Substitutions in a minibinder against a Colwelliaceae abasic site processing protein

The target was an abasic site processing protein from Colwelliaceae, possibly a single domain of it. The binding site consisted mostly of loops and combined hydrophobic side chains with positively charged ones.

Target sequence: MCGRINVIDDPLCQLVSDVLGINFATESNPDLCPSQKVATIIQPGQFQQLNADWGLNTHWQSSLLINARAEQVASKPTFKDAFVHSRCLVPCSGWYEWKSVTTDNKAQKQKYLFSHSDNEPFYMAGILFNPESPQLVTLTTQARDHCNDYHHRMPVLIPKEEISAWFDTPSHQLNELMHNATTTTIKVAKVA

Starting binder, 63 residues: VREYLSEEQAKAIAAKLGKPAGEPLTDEDIAFIADQIDMVADDAGKDPADVTYEDFKEFLRDQ

A model of the two together, with the target as the first chain:
Amino acid sequence: MCGRINVIDDPLCQLVSDVLGINFATESNPDLCPSQKVATIIQPGQFQQLNADWGLNTHWQSSLLINARAEQVASKPTFKDAFVHSRCLVPCSGWYEWKSVTTDNKAQKQKYLFSHSDNEPFYMAGILFNPESPQLVTLTTQARDHCNDYHHRMPVLIPKEEISAWFDTPSHQLNELMHNATTTTIKVAKVA
Amino acid sequence: VREYLSEEQAKAIAAKLGKPAGEPLTDEDIAFIADQIDMVADDAGKDPADVTYEDFKEFLRDQ
């Protein structure tokens, strides 16, 4: 479950700033968890940074939704309006997944870091709620290629060349973009 | 598919999610529970229809 993000400010902040023509700034958090602040990118007219809490609360305040399946986001009552009106991106250095492995005949959880092979940012697709106190839900898709060896879901990743399309394309035309991200630039490493 | 949940299980899930006791489930509540079941299904590697109440309890415990 794509619920842990790696954010390392150098070189992330400079690379994102150069790609978007903004002053993107965030602190390193190599273990960014749900409920924590996440730096996001929005395009209300031009690119700008908006920090949001990771996870959507219900009106009864005790529940936290952190992911939405991209395959159904356009039709789910909870997500459909935000998918039309409030798309964002989460620039990050990578994400983590855990996989059960057997060592010395004992089952253990091995942590893996997914990162860009050229040390470039990932741009995770997300949607935002509650503009007065912004809350982020990230989008997931079916894991493809070697990513599927670790977990059957992965974040929706938007290539830097498609960032404008993510924001400018009508929501009903985004399916191809959300499900066909290239995986050849994703490397996976054990984390000690 | 959600019809596999008993009334007692649906109430227990809503209570774990913080819904006040004695209030009926609204359409919004049902949508939220369904969205939570989808996350539990993804974590467990199951179809949403196969998610059990025990899967849901384990998911919440690991939060």
């Amino acid at each position: 479950m794509c619920g842990r993000i790696n954010v390392i400010d150098d070189p992330l902040c400079q690379l994102v700033s150069d790609v978007l023509g903004i002053n993107f700034a965030t602190e390193s958090n190599p273990d960014l968890c749900p409920s924590q602040k996440v730096a996001t990118i929005i395009q209300p007219g031009q690119f700008q940074q908006l920090n949001a809490d990771w996870g959507l609360n219900t009106h009864w305040q005790s529940s936290l939704l952190i992911n939405a399946r991209a395959e159904q986001v356009a039709s789910k009552p909870t997500f459909k309006d935000a998918f039309v009106h409030s798309r964002c991106l989460v620039p990050c250095s990578g994400w983590y997944e855990w996989k059960s492995v057997t060592t010395d005949n004992k089952a253990q959880k091995q942590k893996y870091l997914f990162s860009h092979s050229d040390n470039e940012p990932f741009y995770m697709a997300g949607i935002l709620f509650n503009p007065e106190s912004p809350q982020l839900v990230t989008l997931t898709t079916q894991a493809r290629d070697h990513c599927n060896d670790y977990h059957h879901r992965m974040p929706v990743l938007i290539p830097k060349e498609e960032i404008s399309a993510w924001f400018d394309t009508p929501s009903h035309q985004l399916n191809e973009l959300m499900h066909n991200a290239t995986t050849t630039t994703i490397k996976v490493a054990k984390v000690a | 598919v959600r019809e596999y949940l008993s009334e007692e299980q649906a109430k227990a899930i809503a209570a774990k999610l913080g819904k006040p006791a004695g209030e009926p489930l609204t359409d919004e509540d049902i949508a939220f529970i369904a969205d939570q079941i989808d996350m539990v299904a993804d974590d467990a590697g199951k179809d949403p229809a196969d998610v059990t109440y025990e899967d849901f309890k384990e998911f919440l415990r690991d939060q």

At the start, the binder's second helix lay across target Leu65 and Ile66 and directed aspartates toward target Arg69 and Lys76. Its first helix and the following loop met target Trp60 and Ser62. All structures and binding effects described here were computed, and experiments might show something different.

1. E28P and D35H, both in the second helix, were predicted to destabilize the complex greatly. Binder Glu28 had only grazed target His59, whereas Asp35 had rested against target Leu65 and Phe79, with a salt bridge to Lys76 and a hydrogen bond to Thr78. The variant could not be placed reliably. Loss of the charge pair or distortion of the helix by proline may have been responsible, and the starting sequence remained the working design.

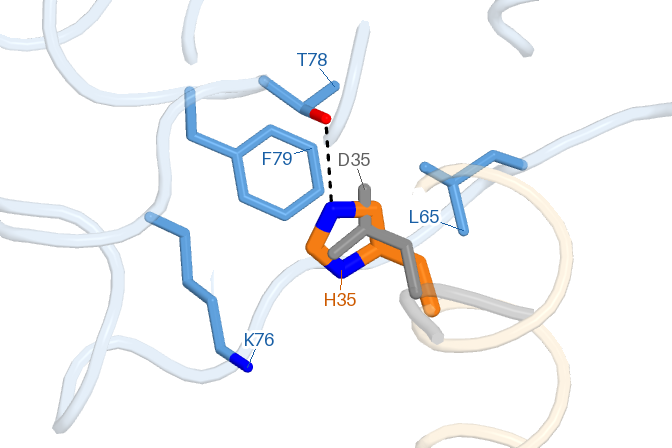
D35H, with the old side chain in gray, the new one in orange and target Leu65, Lys76, Thr78 and Phe79 in blue. Throughout, dashed lines are the polar contacts of just the one model drawn; the text counts only contacts that most of the models share.

2. D29E and Q36F, in the same helix, were expected to enhance affinity. Binder Glu29 touched and hydrogen-bonded to target Trp60 as the aspartate had. Binder Gln36 had contacted target Leu65 and bonded to the Leu64 backbone, while Phe36 lay against Ser63 and Leu64. Covering this loop with an aromatic ring plausibly outweighed the lost hydrogen bond, although the substitutions were not tested separately. Both were carried forward.

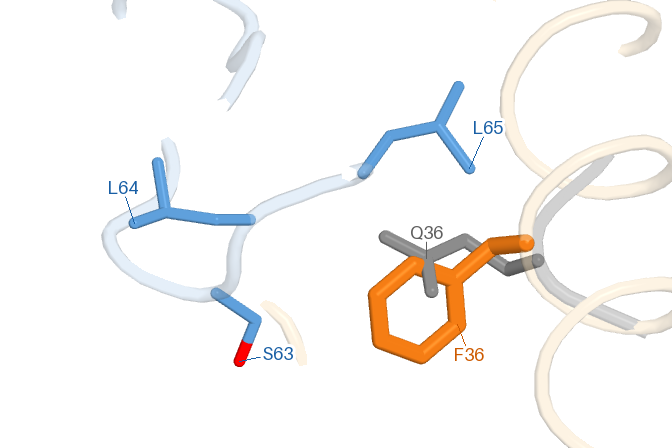
Q36F beside target Ser63, Leu64 and Leu65.

3. With A10I in the first helix and A31Y and A44L in the second, the modelled interface improved. Binder Ala31 had scarcely reached target Pro77 and Thr78, but Tyr31 settled against Pro77, a common pairing of aromatic and proline rings. Binder positions 10 and 44 made no lasting target contact before or after, though they might have influenced the fold. All three entered the working design, with their individual contributions unresolved.

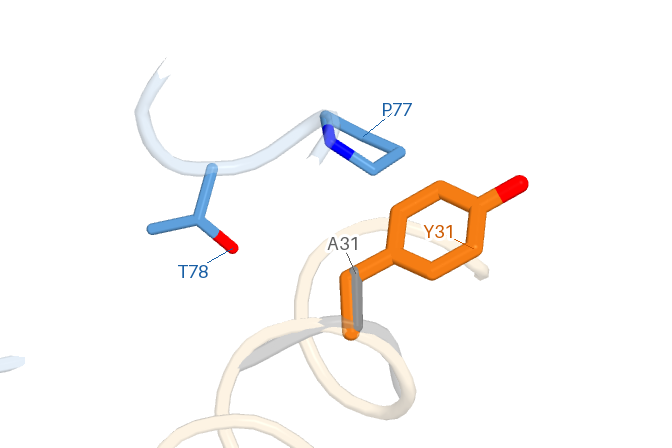
A31Y beside target Pro77 and Thr78.

4. The variant carrying K19H in the loop and M39L in the second helix was predicted to bind much more weakly. Binder His19 stayed against target Trp60, as lysine had. Binder Met39 had spanned target Met1, Leu65 and Ile66, whereas Leu39 met Leu65 and Asn67, suggesting that the shorter, branched chain fitted this patch differently. Binder Asp35 also lost target Leu65, and the pair was discarded.

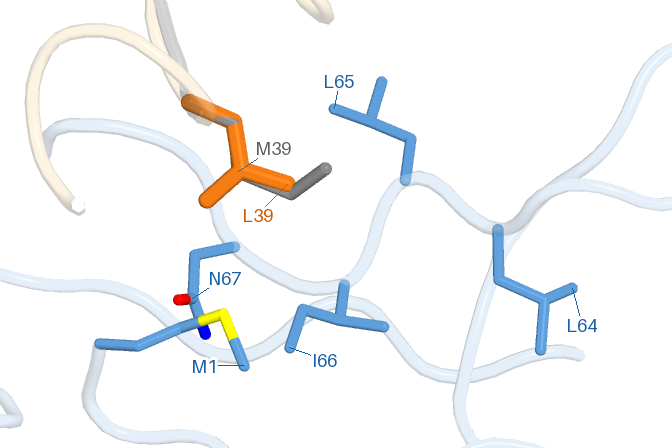
M39L among target Met1, Leu65, Ile66 and Asn67.

5. Pairing K19H with D43E in the second helix was expected to reduce affinity. Binder Glu43 retained the aspartate's contact with target Met1 and added a hydrogen bond to its backbone. Target Trp60 still met His19 and gained binder Ile33, but lost its packing with Glu29, while binder Asp35 separated from target Leu65. These rearrangements may have outweighed the new bond. Neither substitution was kept.

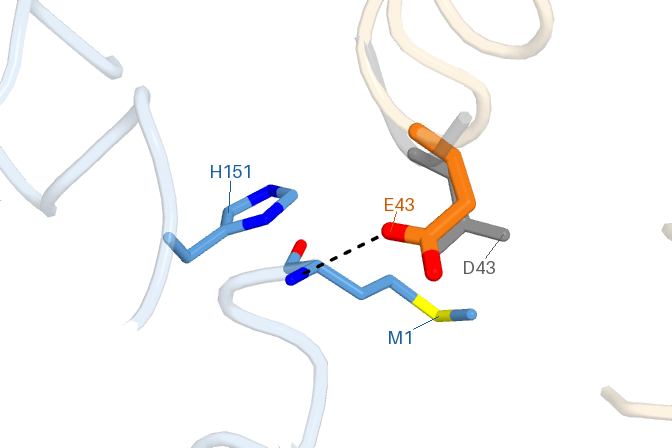
D43E near target Met1 and His151.

6. After P20Q in the loop and D43I, the modelled interface deteriorated. Binder Pro20 had leaned on target Trp60, but Gln20 found no stable partner. Binder Ile43 still touched target Met1, although Met39 no longer did. Nearby, binder Asp42 lost its packing against target Arg69, and its backbone hydrogen bond moved from His152 to His151. Either site could have caused the decline, and the working design was unchanged.

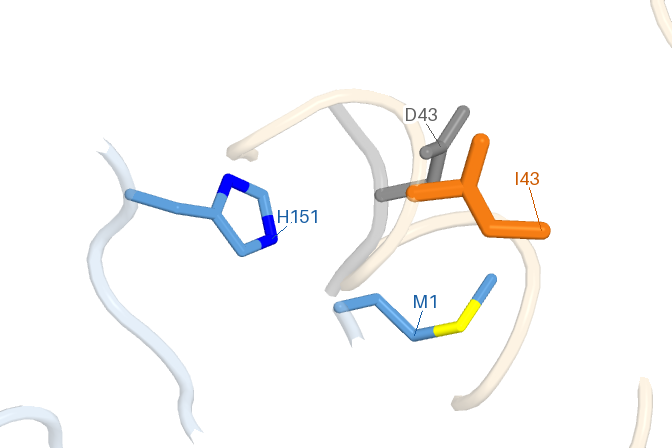
D43I near target Met1 and His151.

7. K16I in the first helix, G18V in the loop and D38E in the second helix were together predicted to destabilize the complex. Binder Ile16 lost the lysine's marginal contact with target Ser62. Binder Val18 gave up the glycine's backbone hydrogen bond to Ser62 and only brushed Trp60 and Gln61, while binder Lys19 left Trp60. Because Glu38 preserved the salt bridges to target Arg69 and Lys76, restriction of the loop by valine seemed the likelier cause. None was retained.

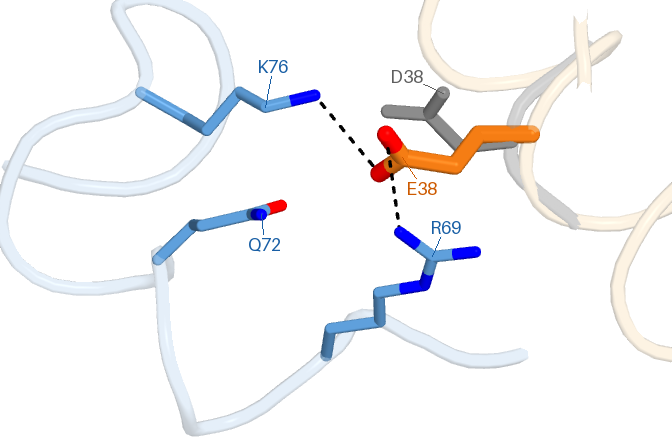
D38E with target Arg69, Gln72 and Lys76.

8. K19H alone was expected to reduce affinity. Histidine contacted target Trp60 just as lysine had, so that contact did not explain the result. Elsewhere, binder Asp35 lost target Leu65 and binder Met39 exchanged target Met1 for Asn67, while binder Ile33 and Leu60 gained contacts. The flexible lysine may have allowed the second helix to sit better, and it stayed.

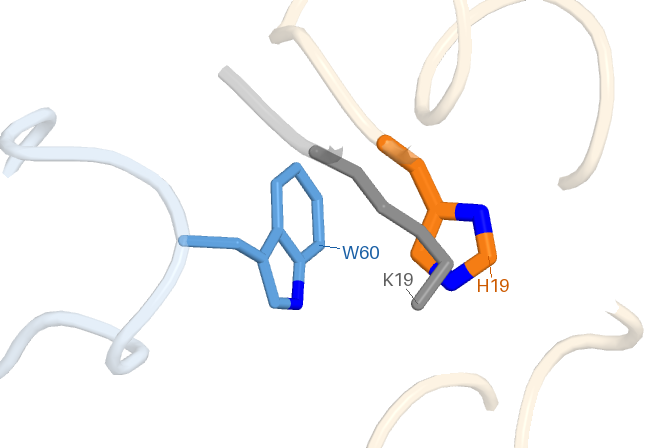
K19H beside target Trp60.

9. With L17F in the first helix and E29D and Y31K in the second, the binder was predicted to bind far more weakly. Binder Phe17 kept the leucine's contacts with target Trp60 and Ser62 and extended to Gln61 and Ser63. However, binder Asp29 lacked the hydrogen bond to Trp60, Lys31 hardly reached target Pro77, and Asp38 lost its salt bridge to target Arg69. The wider contact of Phe17 apparently did not offset these losses, and the set was dropped.

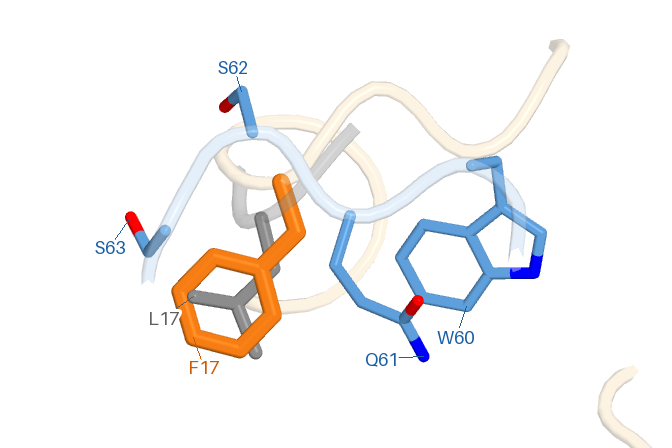
L17F with target Trp60, Gln61, Ser62 and Ser63.

10. When K19H and D43E were joined by E58Q in the third helix, the modelled interface deteriorated. Binder position 58 had no persistent target contact with either side chain. His19 stayed on target Trp60, and Glu43 again bonded to the target Met1 backbone. As in round 8, binder Asp35 and Met39 lost target Leu65 and Met1, respectively, which pointed to His19 as a contributor. The variant was set aside.

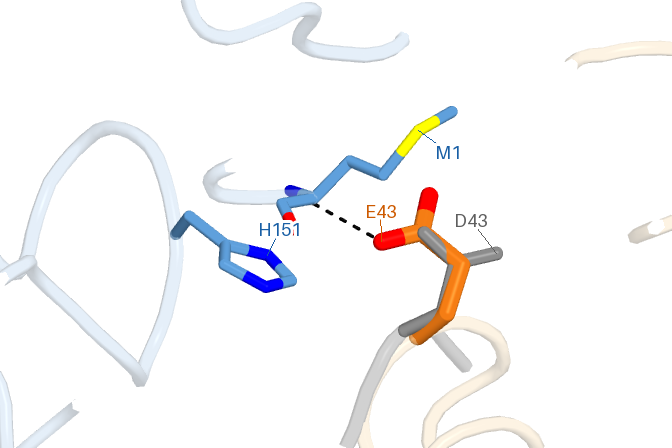
D43E alongside target Met1 and His151.

11. F32L in the second helix, P48Q in the next loop and F59Y in the third helix were predicted to destabilize the complex severely. Binder Phe32 had covered target Leu56, Asn57, Thr58 and Leu65, Phe59 had met target Met1, and Pro48 had skimmed target Arg69. No dependable binding geometry emerged, so the cause was uncertain. Leucine may have covered too little surface, or the tyrosine hydroxyl may have suited its surroundings poorly. None was adopted.

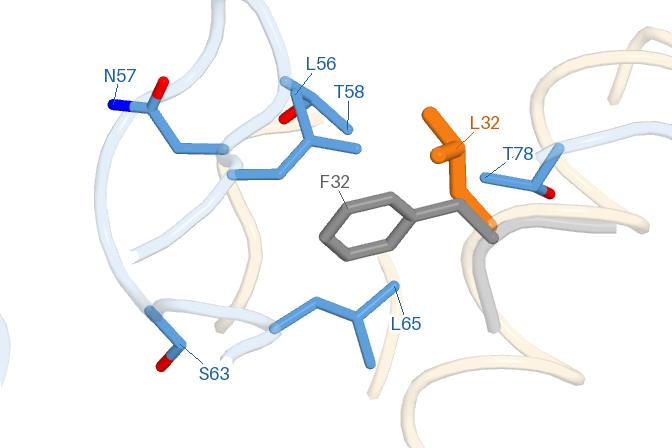
F32L, laid onto the earlier design's pose, with target Leu56, Asn57, Thr58 and Leu65.

12. L17M, F36D and D38E were expected to reduce affinity sharply. Binder Leu17 had engaged target Trp60 and Ser62, Phe36 had covered target Ser63 and Leu64, and Asp38 had paired with target Arg69 and Lys76. The variant's placement was too uncertain to assign new contacts. Replacing an aromatic ring with a charge beside Leu64 was a plausible but untested cause. The working design stood.

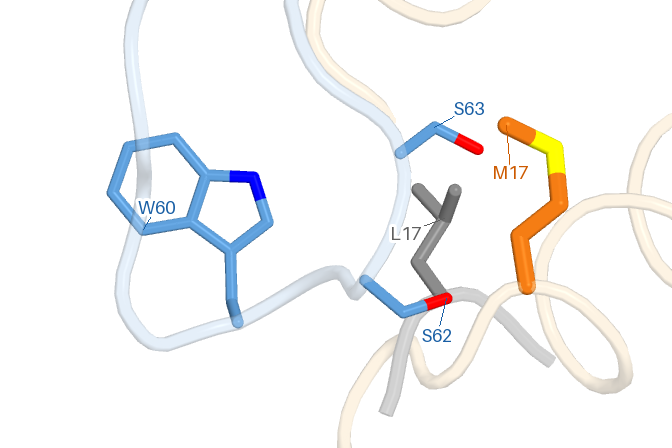
L17M with target Trp60, Ser62 and Ser63.

13. With E29N alone, the binder was predicted to bind more tightly. Binder Asn29 remained against target Trp60 without the glutamate's hydrogen bond, and binder Glu23 in the loop gained a hydrogen bond to target His59. The short, neutral amide may have let that loop settle closer to the target. E29N joined the working design.

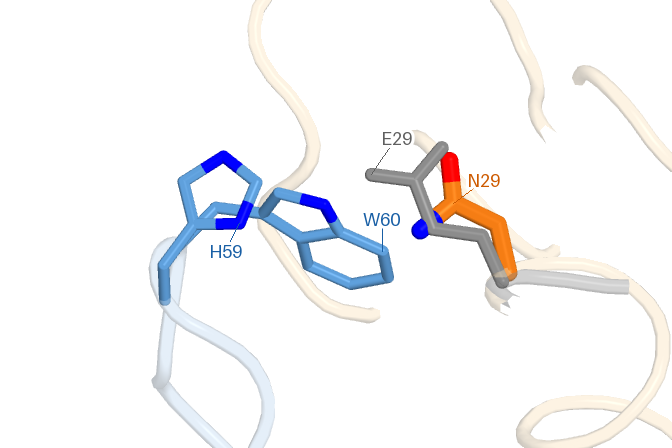
E29N beside target His59 and Trp60.

14. M39L by itself was predicted to destabilize the complex. Binder Leu39 kept the methionine's contacts with target Met1, Leu65 and Ile66 and added Asn67. However, hydrogen bonds from binder Leu17, Glu23 and Asp43 to target Ser62, His59 and Met1, respectively, disappeared. The branched side chain may have altered how the binder was seated, so methionine was retained.

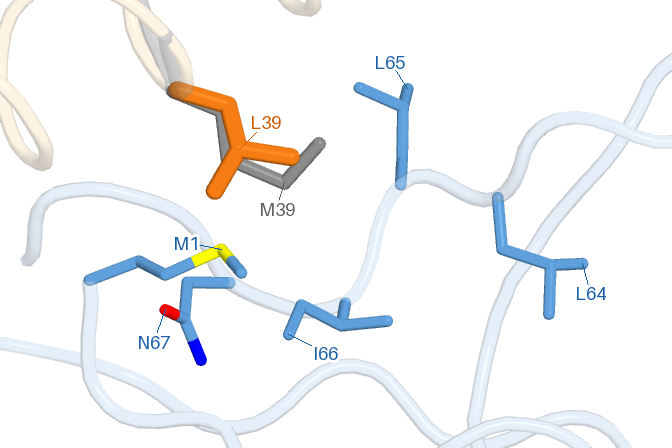
M39L with target Met1, Leu65, Ile66 and Asn67.

15. With V40A and D43E in the second helix, the modelled interface deteriorated markedly. Binder Glu43 left target Met1 for a salt bridge with Arg69, and the whole binder shifted. Its Leu17 lost the bond to target Ser62, and its Phe32 lost target Asn57 and Leu65. Neither valine nor alanine at position 40 held a target contact, but the smaller residue may have loosened the binder's core. Both substitutions were rejected.

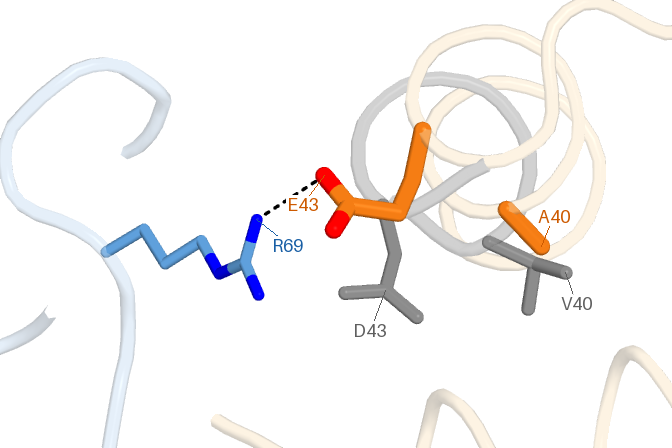
D43E and V40A near target Arg69, with the old binder laid onto the new pose.

16. N29E, I37V and M39L, all in the second helix, were expected to reduce affinity. Binder Glu29 regained its hydrogen bond to target Trp60, Leu39 again added target Asn67, and position 37 remained without a stable target contact. Binder Glu23 and Asp43 lost their bonds to target His59 and Met1. The outcome agreed with rounds 13 and 14, leaving the effect of I37V unknown, and none was kept.

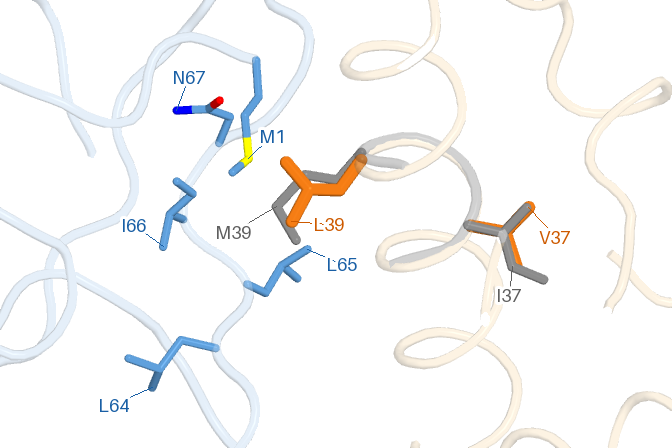
M39L and I37V with target Met1, Leu65, Ile66 and Asn67.

The best design came from round 13 and carried A10I, D29N, A31Y, Q36F and A44L relative to the start. It was predicted to bind far more tightly than the starting binder, and its interface was modelled with confidence.

Final binder: VREYLSEEQIKAIAAKLGKPAGEPLTDENIYFIADFIDMVADDLGKDPADVTYEDFKEFLRDQ

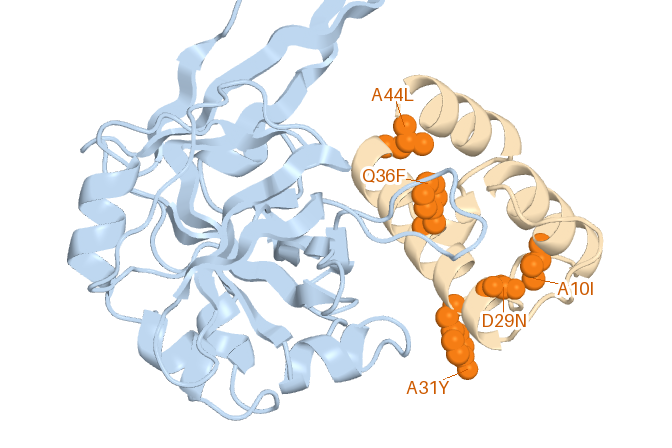
The final complex, with the target in pale blue, the binder in pale orange and side chains that differ from the start as orange spheres.

Overall, the predictions favored a second helix that combined hydrophobic and acidic side chains. Aromatic residues at binder positions 31, 32 and 36 covered target Pro77 and parts of the loop from Leu56 to Leu65, while a flexible Met39 reached target Met1, Leu65 and Ile66. Binder Asp35, Asp38 and Asp42 complemented target Lys76 and Arg69, and binder Asp43 and Phe59 met target Met1. Around target His59, Trp60 and Ser62, the preferred binder had Leu17, Gly18, Lys19, Pro20, Glu23 and a neutral Asn29.

Single substitutions argued against histidine at binder position 19, glutamate at 29 and leucine at 39. Combined substitutions suggested, less directly, avoiding proline in the second helix, loss of its aromatic rings, and replacement of Gly18, Pro20 or the interface aspartates. A new local contact was often not enough to improve predicted binding when established contacts elsewhere were lost.